User: The target is a response regulator from Rhodocyclales.

Target sequence: MPSPATILLVDDSRASRMLCASVMRSQRPDLNLLEAGNGEAALEILSTARPDLAVLDMNMPGISGLELAEKIRVSHPDITLALLTANVQEAIQRRAAGLGVRFFRKPIGEAVISDILQLLD

Starting nanobody, numbered sequentially like the target: QVQLQESGGGLVQAGGSLRLSCAASGTEGRIALSGWYRQAPGKERELVASIISDGTTEYADSVKGRFTISRDNAKNTVYLQMNSLKPEDTAVYYCAVLEGSDSSEFDVDEYWGQGTQVTVSS

In silico complex, binder last:
């Protein structure tokens, strides 16, 4: 039996995390989801857990999703990273690509969630 | 500003049934998720059942086969049918609604009911 995949979902909005989690489980019922409301909480989780995929919201208080991705790439180079952003500036795209981070444009819907989950395959 | 009106809680004997209702009013956007969460004393609030906009449902393992969530979109009302109730189901049950302000499915605001007590006596 394959082990359930583990996703770390990082977003400062509890409502957004609740909805994302529900949609993700509706598409893959056996997912193990870890949640963090900010970058510090995410890094604390990563000190004891090793998710297969981390989904990072770009706009958060404190460190941004991109800054968090940079830190994660240093400490956990093998975790698959997805970055969510409303604005697709060329400089941000280049930085994400340089980190090996998959970029997804907001607003998020069921199709975007499906694409994110395909990173596990 | 979404307002939630819960009903249907109360005291019931083990093995009995209750039906909870949650009517949402004041909605201006679309309802992305409706659901029921519960909190027993000394425990964290946990998902009981939810239904998302496309009709897909999710249930906590502890209630599968006993509880059924349903939705009446015309009335903006979500229901939880609770059968074969056990003392372990005793908790305050909260209705939750996530509403998007426009076409964005995941830019949502959360709204919670005041909670309704369900007590299952052995």
């Amino acid at each position: 039996m394959p082990s359930p995949a583990t996703i770390l979902l990082v977003d400062d909005s509890r409502a957004s995390r609740m909805l994302c989690a529900s949609v993700m489980r509706s598409q893959r019922p056996d997912l193990n989801l870890l949640e963090a409301g900010n970058g510090e909480a995410a890094l604390e989780i990563l000190s004891t857990a090793r998710p297969d995929l981390a989904v990072l919201d770009m706009n958060m208080p404190g460190i941004s999703g991109l800054e968090l991705a940079e830190k994660i790439r240093v400490s956990h180079p093998d975790i698959t990273l997805a970055l969510l952003t409303a604005n697709v500036q060329e400089a941000i795209q280049r930085r994400a690509a340089g980190l090996g981070v998959r970029f997804f444009r907001k607003p998020i819907g069921e199709a975007v969630i499906s694409d994110i989950l395909q990173l596990l395959d | 500003q979404v307002q939630l009106q819960e009903s249907g809680g109360g005291l019931v004997q083990a093995g009995g049934s209750l039906r909870l209702s949650c009517a949402a009013s004041g909605t201006e956007g679309r309802i992305a998720l409706s659901g029921w969460y519960r909190q027993a004393p000394g425990k964290e609030r946990e998902l009981v059942a939810s239904i998302i906009s496309d009709g897909t449902t999710e249930y906590a393992d502890s209630v599968k086969g006993r509880f059924t969530i349903s939705r009446d979109n015309a009335k903006n009302t979500v229901y939880l049918q609770m059968n074969s109730l056990k003392p372990e189901d005793t908790a305050v049950y909260y209705c939750a609604v996530l509403e998007g302000s426009d076409s964005s499915e995941f830019d949502v605001d959360e709204y919670w009911g005041q909670g309704t007590q369900v007590t299952v006596s052995s």

Reply: All structures and outcomes here come from computation, so they are predictions that no measurement has verified.

User: Is S50R, in the binder's CDR2, likely to strengthen binding?

Reply: No, it probably weakens it. S50 only grazes the target's S22, and with arginine there the mutant has no reliably modelled placement. A long, charged side chain may not fit where serine does. The starting design remains the parent.

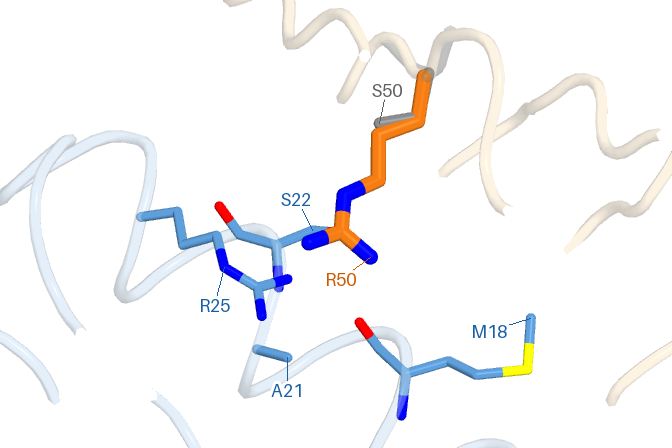
S50R overlaid on the parent's pose near target M18, A21, S22 and R25, with the old side chain gray, the new one orange and target residues blue. These views use one predicted model apiece and draw its polar contacts as dashes; the text goes by what most predictions agree on, which may be fewer bonds.

User: Will the target be bound less tightly after F106S in CDR3?

Reply: No, more tightly, by prediction. F106 lies against the target's L19, C20, V23, I108, G109 and I113, and makes a backbone hydrogen bond with S16. Serine gives all that up and just brushes the target's K106. These contacts don't explain the gain, though the loop may settle more easily without the ring. This mutant becomes the parent.

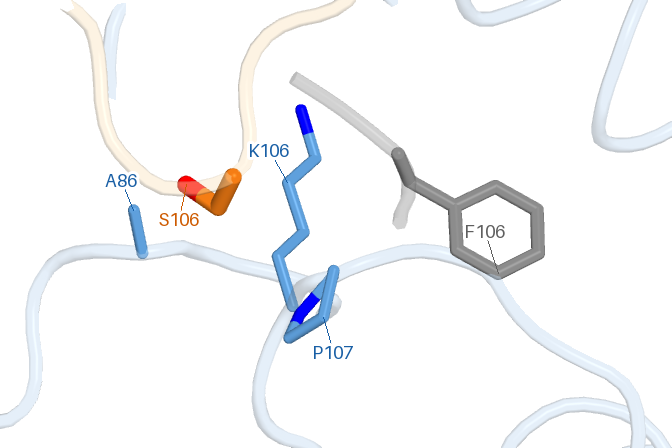
F106S near target A86, K106 and P107, with the old binder overlaid on the new pose.

User: Quick question: does L33E with S106E make the binder bind the target better?

Reply: No, it is predicted to bind far worse. In the parent, L33 in CDR1 rests against the target's L19, and S106 makes only a glancing contact with K106. The mutant cannot be placed with confidence. A carboxylate beside a hydrophobic leucine could be costly, but this pair doesn't separate the two effects. Neither is kept.

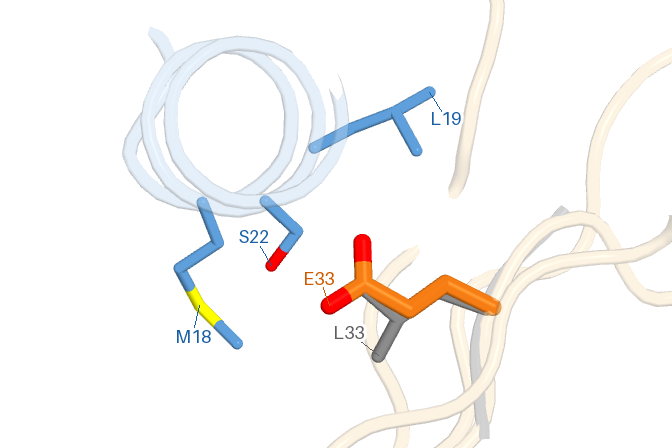
L33E overlaid on the parent's pose beside target M18, L19 and S22.

User: Is L33M with E110L likely to strengthen binding?

Reply: No, it probably weakens it greatly, and the binding position becomes uncertain. Methionine puts a more flexible chain where L33 meets the target's L19. The binder's E110, in CDR3, forms a salt bridge with the target's R14 and touches A15, and leucine cannot supply that charge. Either loss could matter, and the parent stays.

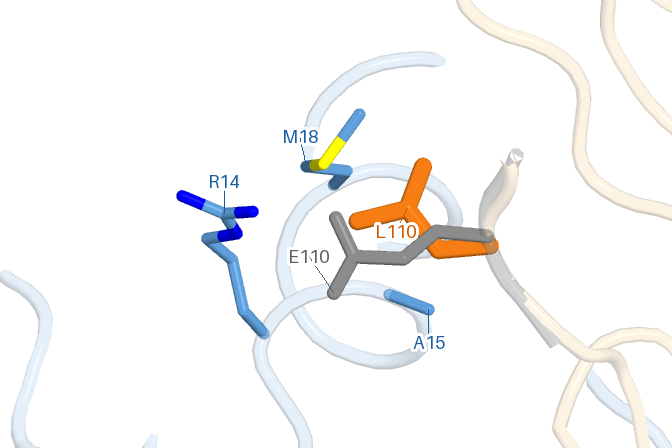
E110L overlaid on the parent's pose beside target R14, A15 and M18.

User: Will the target be bound less tightly after I52L in CDR2?

Reply: No, the model has it bound more tightly. Both side chains sit against the target's V23. Nearby, the binder's E58 loses its salt bridge with R25 and gains a hydrogen bond to S22. Moving the side chain's branch point may let CDR2 seat better along this helix while preserving the hydrophobic contact. L52 is carried forward.

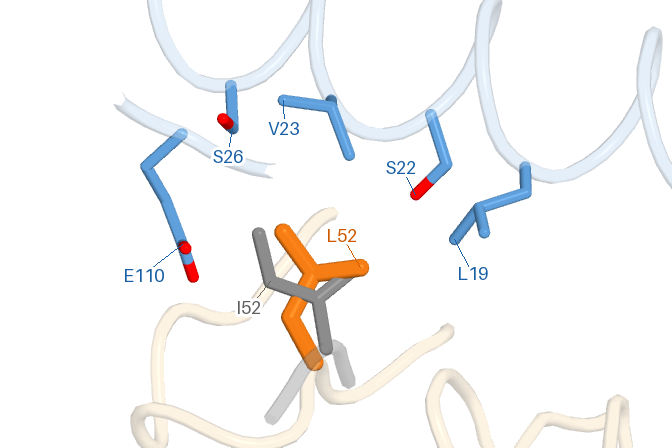
I52L among target L19, S22, V23, S26 and E110.

User: Does E58Y, also in CDR2, make the binder bind the target better?

Reply: No, predicted binding is far worse. E58 hydrogen bonds to the target's S22 and leans on R25, whereas the tyrosine mutant finds no dependable pose. Losing that bond or adding a bulky ring may be unfavorable in this parent, which stays unchanged.

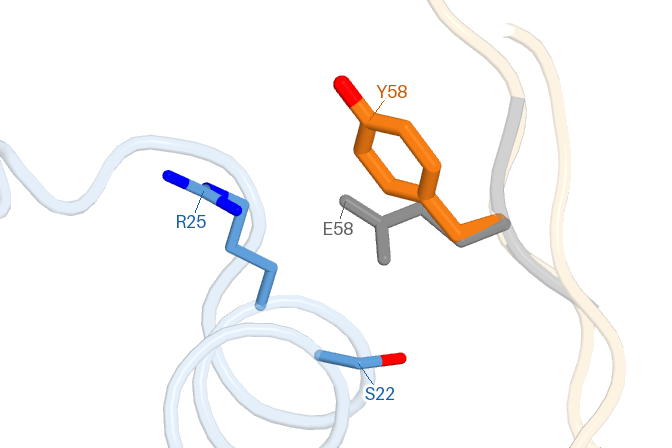
E58Y overlaid on the parent's pose beside target S22 and R25.

User: Is the combination of T56S, E58Y and L98V likely to strengthen binding?

Reply: Yes, likely. Position 56 in CDR2 skims the target's S26 before and after. Y58 lies against R25, without glutamate's bond to S22. In CDR3, V98 keeps leucine's contacts with A15 and M18 but lets go of L19. The binder's L33 now also reaches M18 and S22, although its framework R45 comes near the like-charged target R14.

Since E58Y alone does badly, its effect depends on one or both companions. Perhaps the smaller side chains let the binder settle in a way that accommodates tyrosine. All three enter the parent.

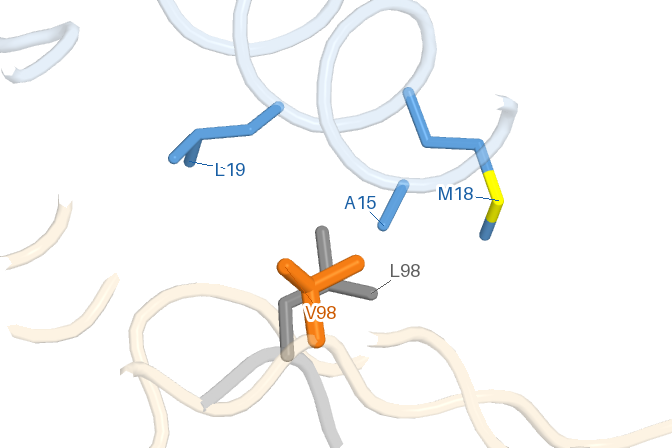
L98V beside target A15, M18 and L19.

User: Will the target be bound less tightly after V108K in CDR3?

Reply: Yes, less tightly, according to the model. V108 nestles against the target's A15 and S16. Lysine finds no consistent partner, and the binder adopts a different pose. This spot seems to suit a compact nonpolar group better than a long, charged one, so valine stays.

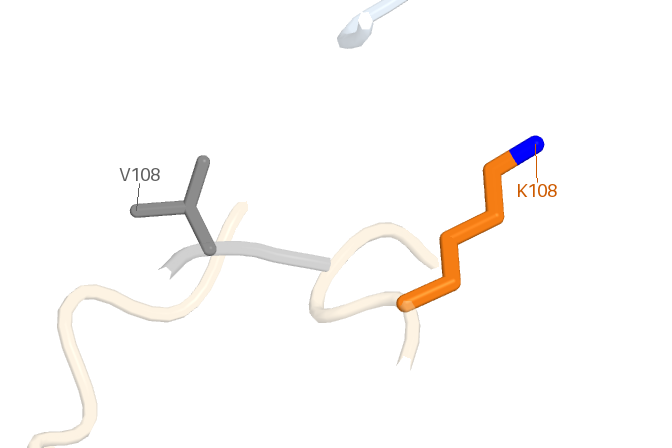
V108K with the old binder overlaid on the new pose, where no target residue is near enough to draw.

User: Does L33E by itself make the binder bind the target better?

Reply: No, it is expected to bind far worse. L33 covers the target's M18, L19 and S22. Glutamate instead hydrogen bonds to S16, with the binder docked differently. This substitution is damaging without S106E, plausibly because a charge is a poor match for the greasy M18 and L19 surface. The parent keeps leucine.

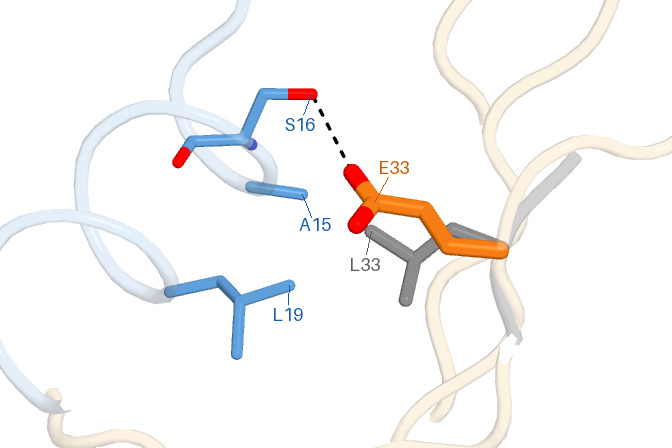
L33E near target A15, S16 and L19, with the old binder overlaid on the new pose.

User: Are L33F, S50I and S56P together likely to strengthen binding?

Reply: No, they probably weaken it a great deal, leaving no trustworthy pose. In the parent, L33 meets the target's M18, L19 and S22, while S50 and S56 lightly touch S22 and S26, respectively. Phenylalanine and isoleucine could crowd the helix, and proline could distort CDR2. The blame can't be apportioned, and none is kept.

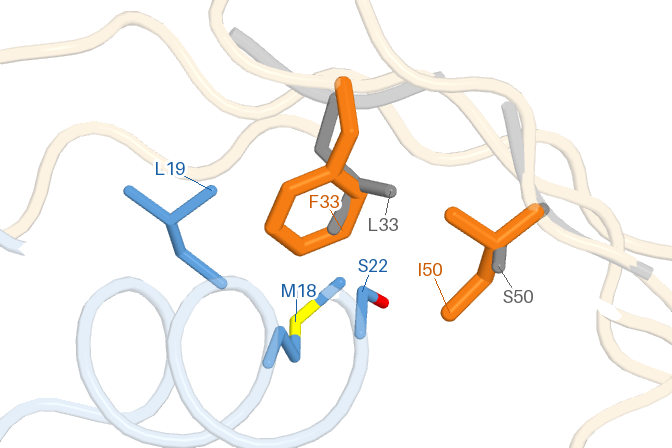
L33F and S50I overlaid on the parent's pose beside target M18, L19 and S22.

User: Will the target be bound less tightly after Y58D with D109L?

Reply: Yes, far less tightly, by prediction. In the parent, Y58 rests on the target's R25, and D109 in CDR3 grazes A15. The mutant moves to another patch, where D58 contacts R94 and R95, forming a salt bridge with R94, and L109 brushes N59 and N87. That salt bridge apparently doesn't make up for leaving the original site. Which substitution drives the move is unclear, and both are dropped.

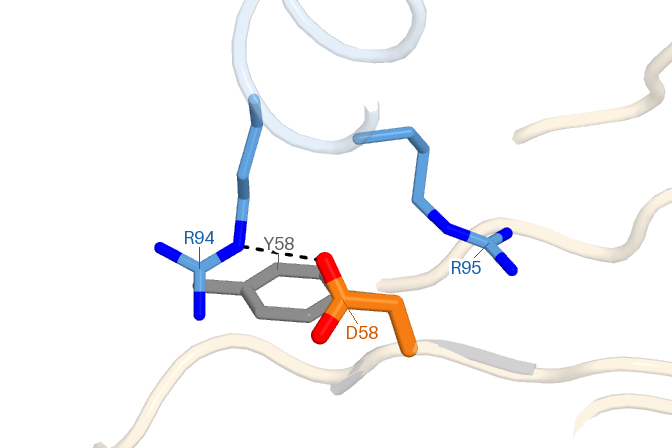
Y58D near target R94 and R95, with the old binder overlaid on the new pose.

User: Does D54S with S104D make the binder bind the target better?

Reply: Yes, predicted binding goes up. D54 in CDR2 sits near the target's E110, putting two negative charges together. S54 hydrogen bonds to that glutamate instead, the binder's S56 does too, and L52 gains contact with it. Position 104 in CDR3 has no lasting target contact either way. Relief of repulsion is the likely reason, though D54S isn't tested alone. Both join the parent.

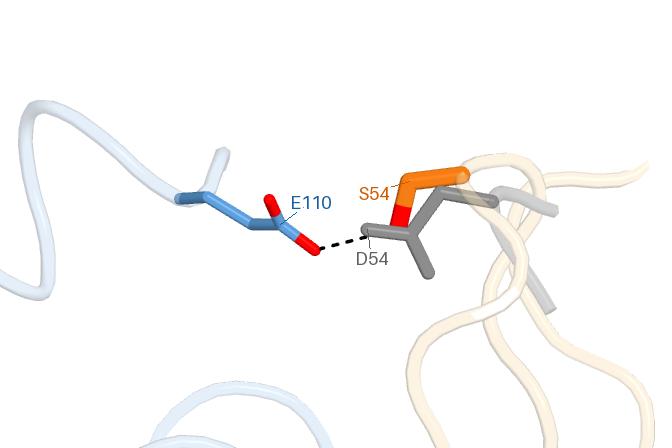
D54S beside the target's E110.

User: Is A32L with V108L likely to strengthen binding?

Reply: Yes, likely. Position 32 in CDR1 touches the target's L19 as either alanine or leucine. L108 retains valine's contacts with A15 and S16 and extends to L19. The larger side chains may bury that target leucine more fully, but their separate contributions are unknown. This mutant is the new parent.

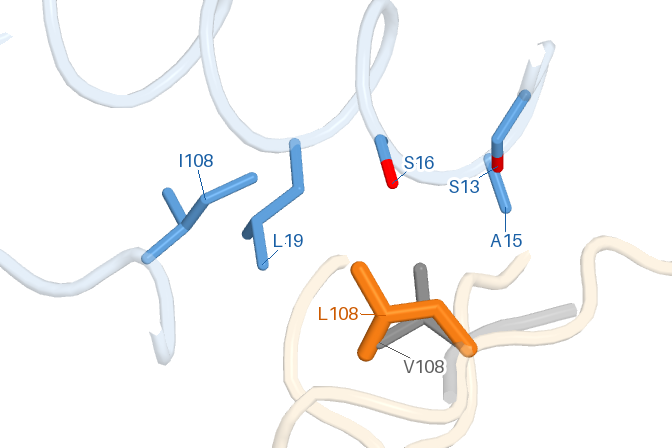
V108L among target S13, A15, S16, L19 and I108.

User: Will the target be bound less tightly after L108F?

Reply: Yes, the prediction is much weaker binding. Phenylalanine keeps leucine's contact with the target's L19 but loses A15 and S16, while the binder's framework L47 picks up R25. The rigid ring probably cannot tuck against the helix as leucine does, so being hydrophobic isn't enough here. L108 stays.

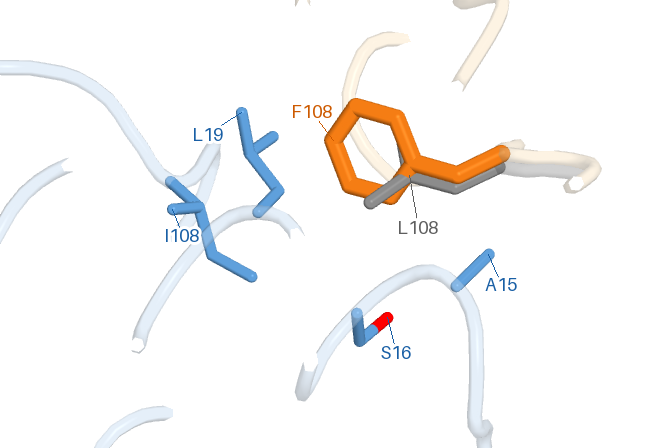
L108F beside target A15, S16, L19 and I108.

User: Does L33Y with A96H make the binder bind the target better?

Reply: No, it is modelled as binding far worse. Y33 keeps the target's S22 but gives up leucine's hold on M18 and L19. In CDR3, H96 presses against M18, which alanine only skims. The binder's V98 loses A15 and M18, and its E110 loses a hydrogen bond to the A15 backbone. One or both rings may prop the surfaces apart. Neither substitution is kept.

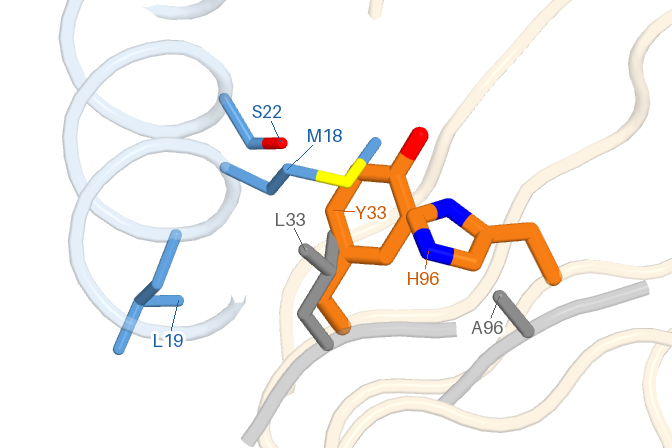
L33Y and A96H beside target M18, L19 and S22.

User: Which design is best overall?

Reply: The one carrying A32L, I52L, D54S, T56S, E58Y, L98V, S104D, F106S and V108L. It is predicted to bind far better than the starting nanobody, with a confidently modelled interface.

Its sequence is: QVQLQESGGGLVQAGGSLRLSCAASGTEGRILLSGWYRQAPGKERELVASILSSGSTYYADSVKGRFTISRDNAKNTVYLQMNSLKPEDTAVYYCAVVEGSDSDESDLDEYWGQGTQVTVSS

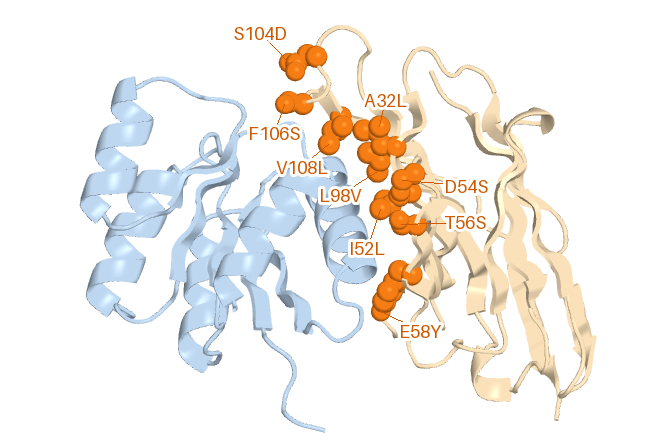
The whole final complex, with the target pale blue, the binder pale orange and side chains that differ from the start shown as orange spheres.

User: What does this target want from a binder?

Reply: The predictions favor aliphatic side chains over the target's helical A15, M18 and L19. The binder's L32, L33, V98 and L108 cover this patch, with framework Y37 and W112 also against M18. Every mutant replacing L33 fares far worse, though only glutamate is tried alone. The binder's E110 lies against R14, A15 and M18 and hydrogen bonds to the A15 backbone.

In CDR2, they favor leucine at 52 against V23, and small hydroxyl side chains at 54 and 56 to bond with the target's E110. Y58 lies against R25 and P29, but is favored only in the company of S56 and V98. In CDR3, E105 touches the target's P107, and serine is preferred to phenylalanine at 106.

The predictions argue against arginine at binder position 50, glutamate at 33, and lysine or phenylalanine at 108. Less certainly, they also disfavor aromatic rings at 33 and a negative charge facing the target's E110.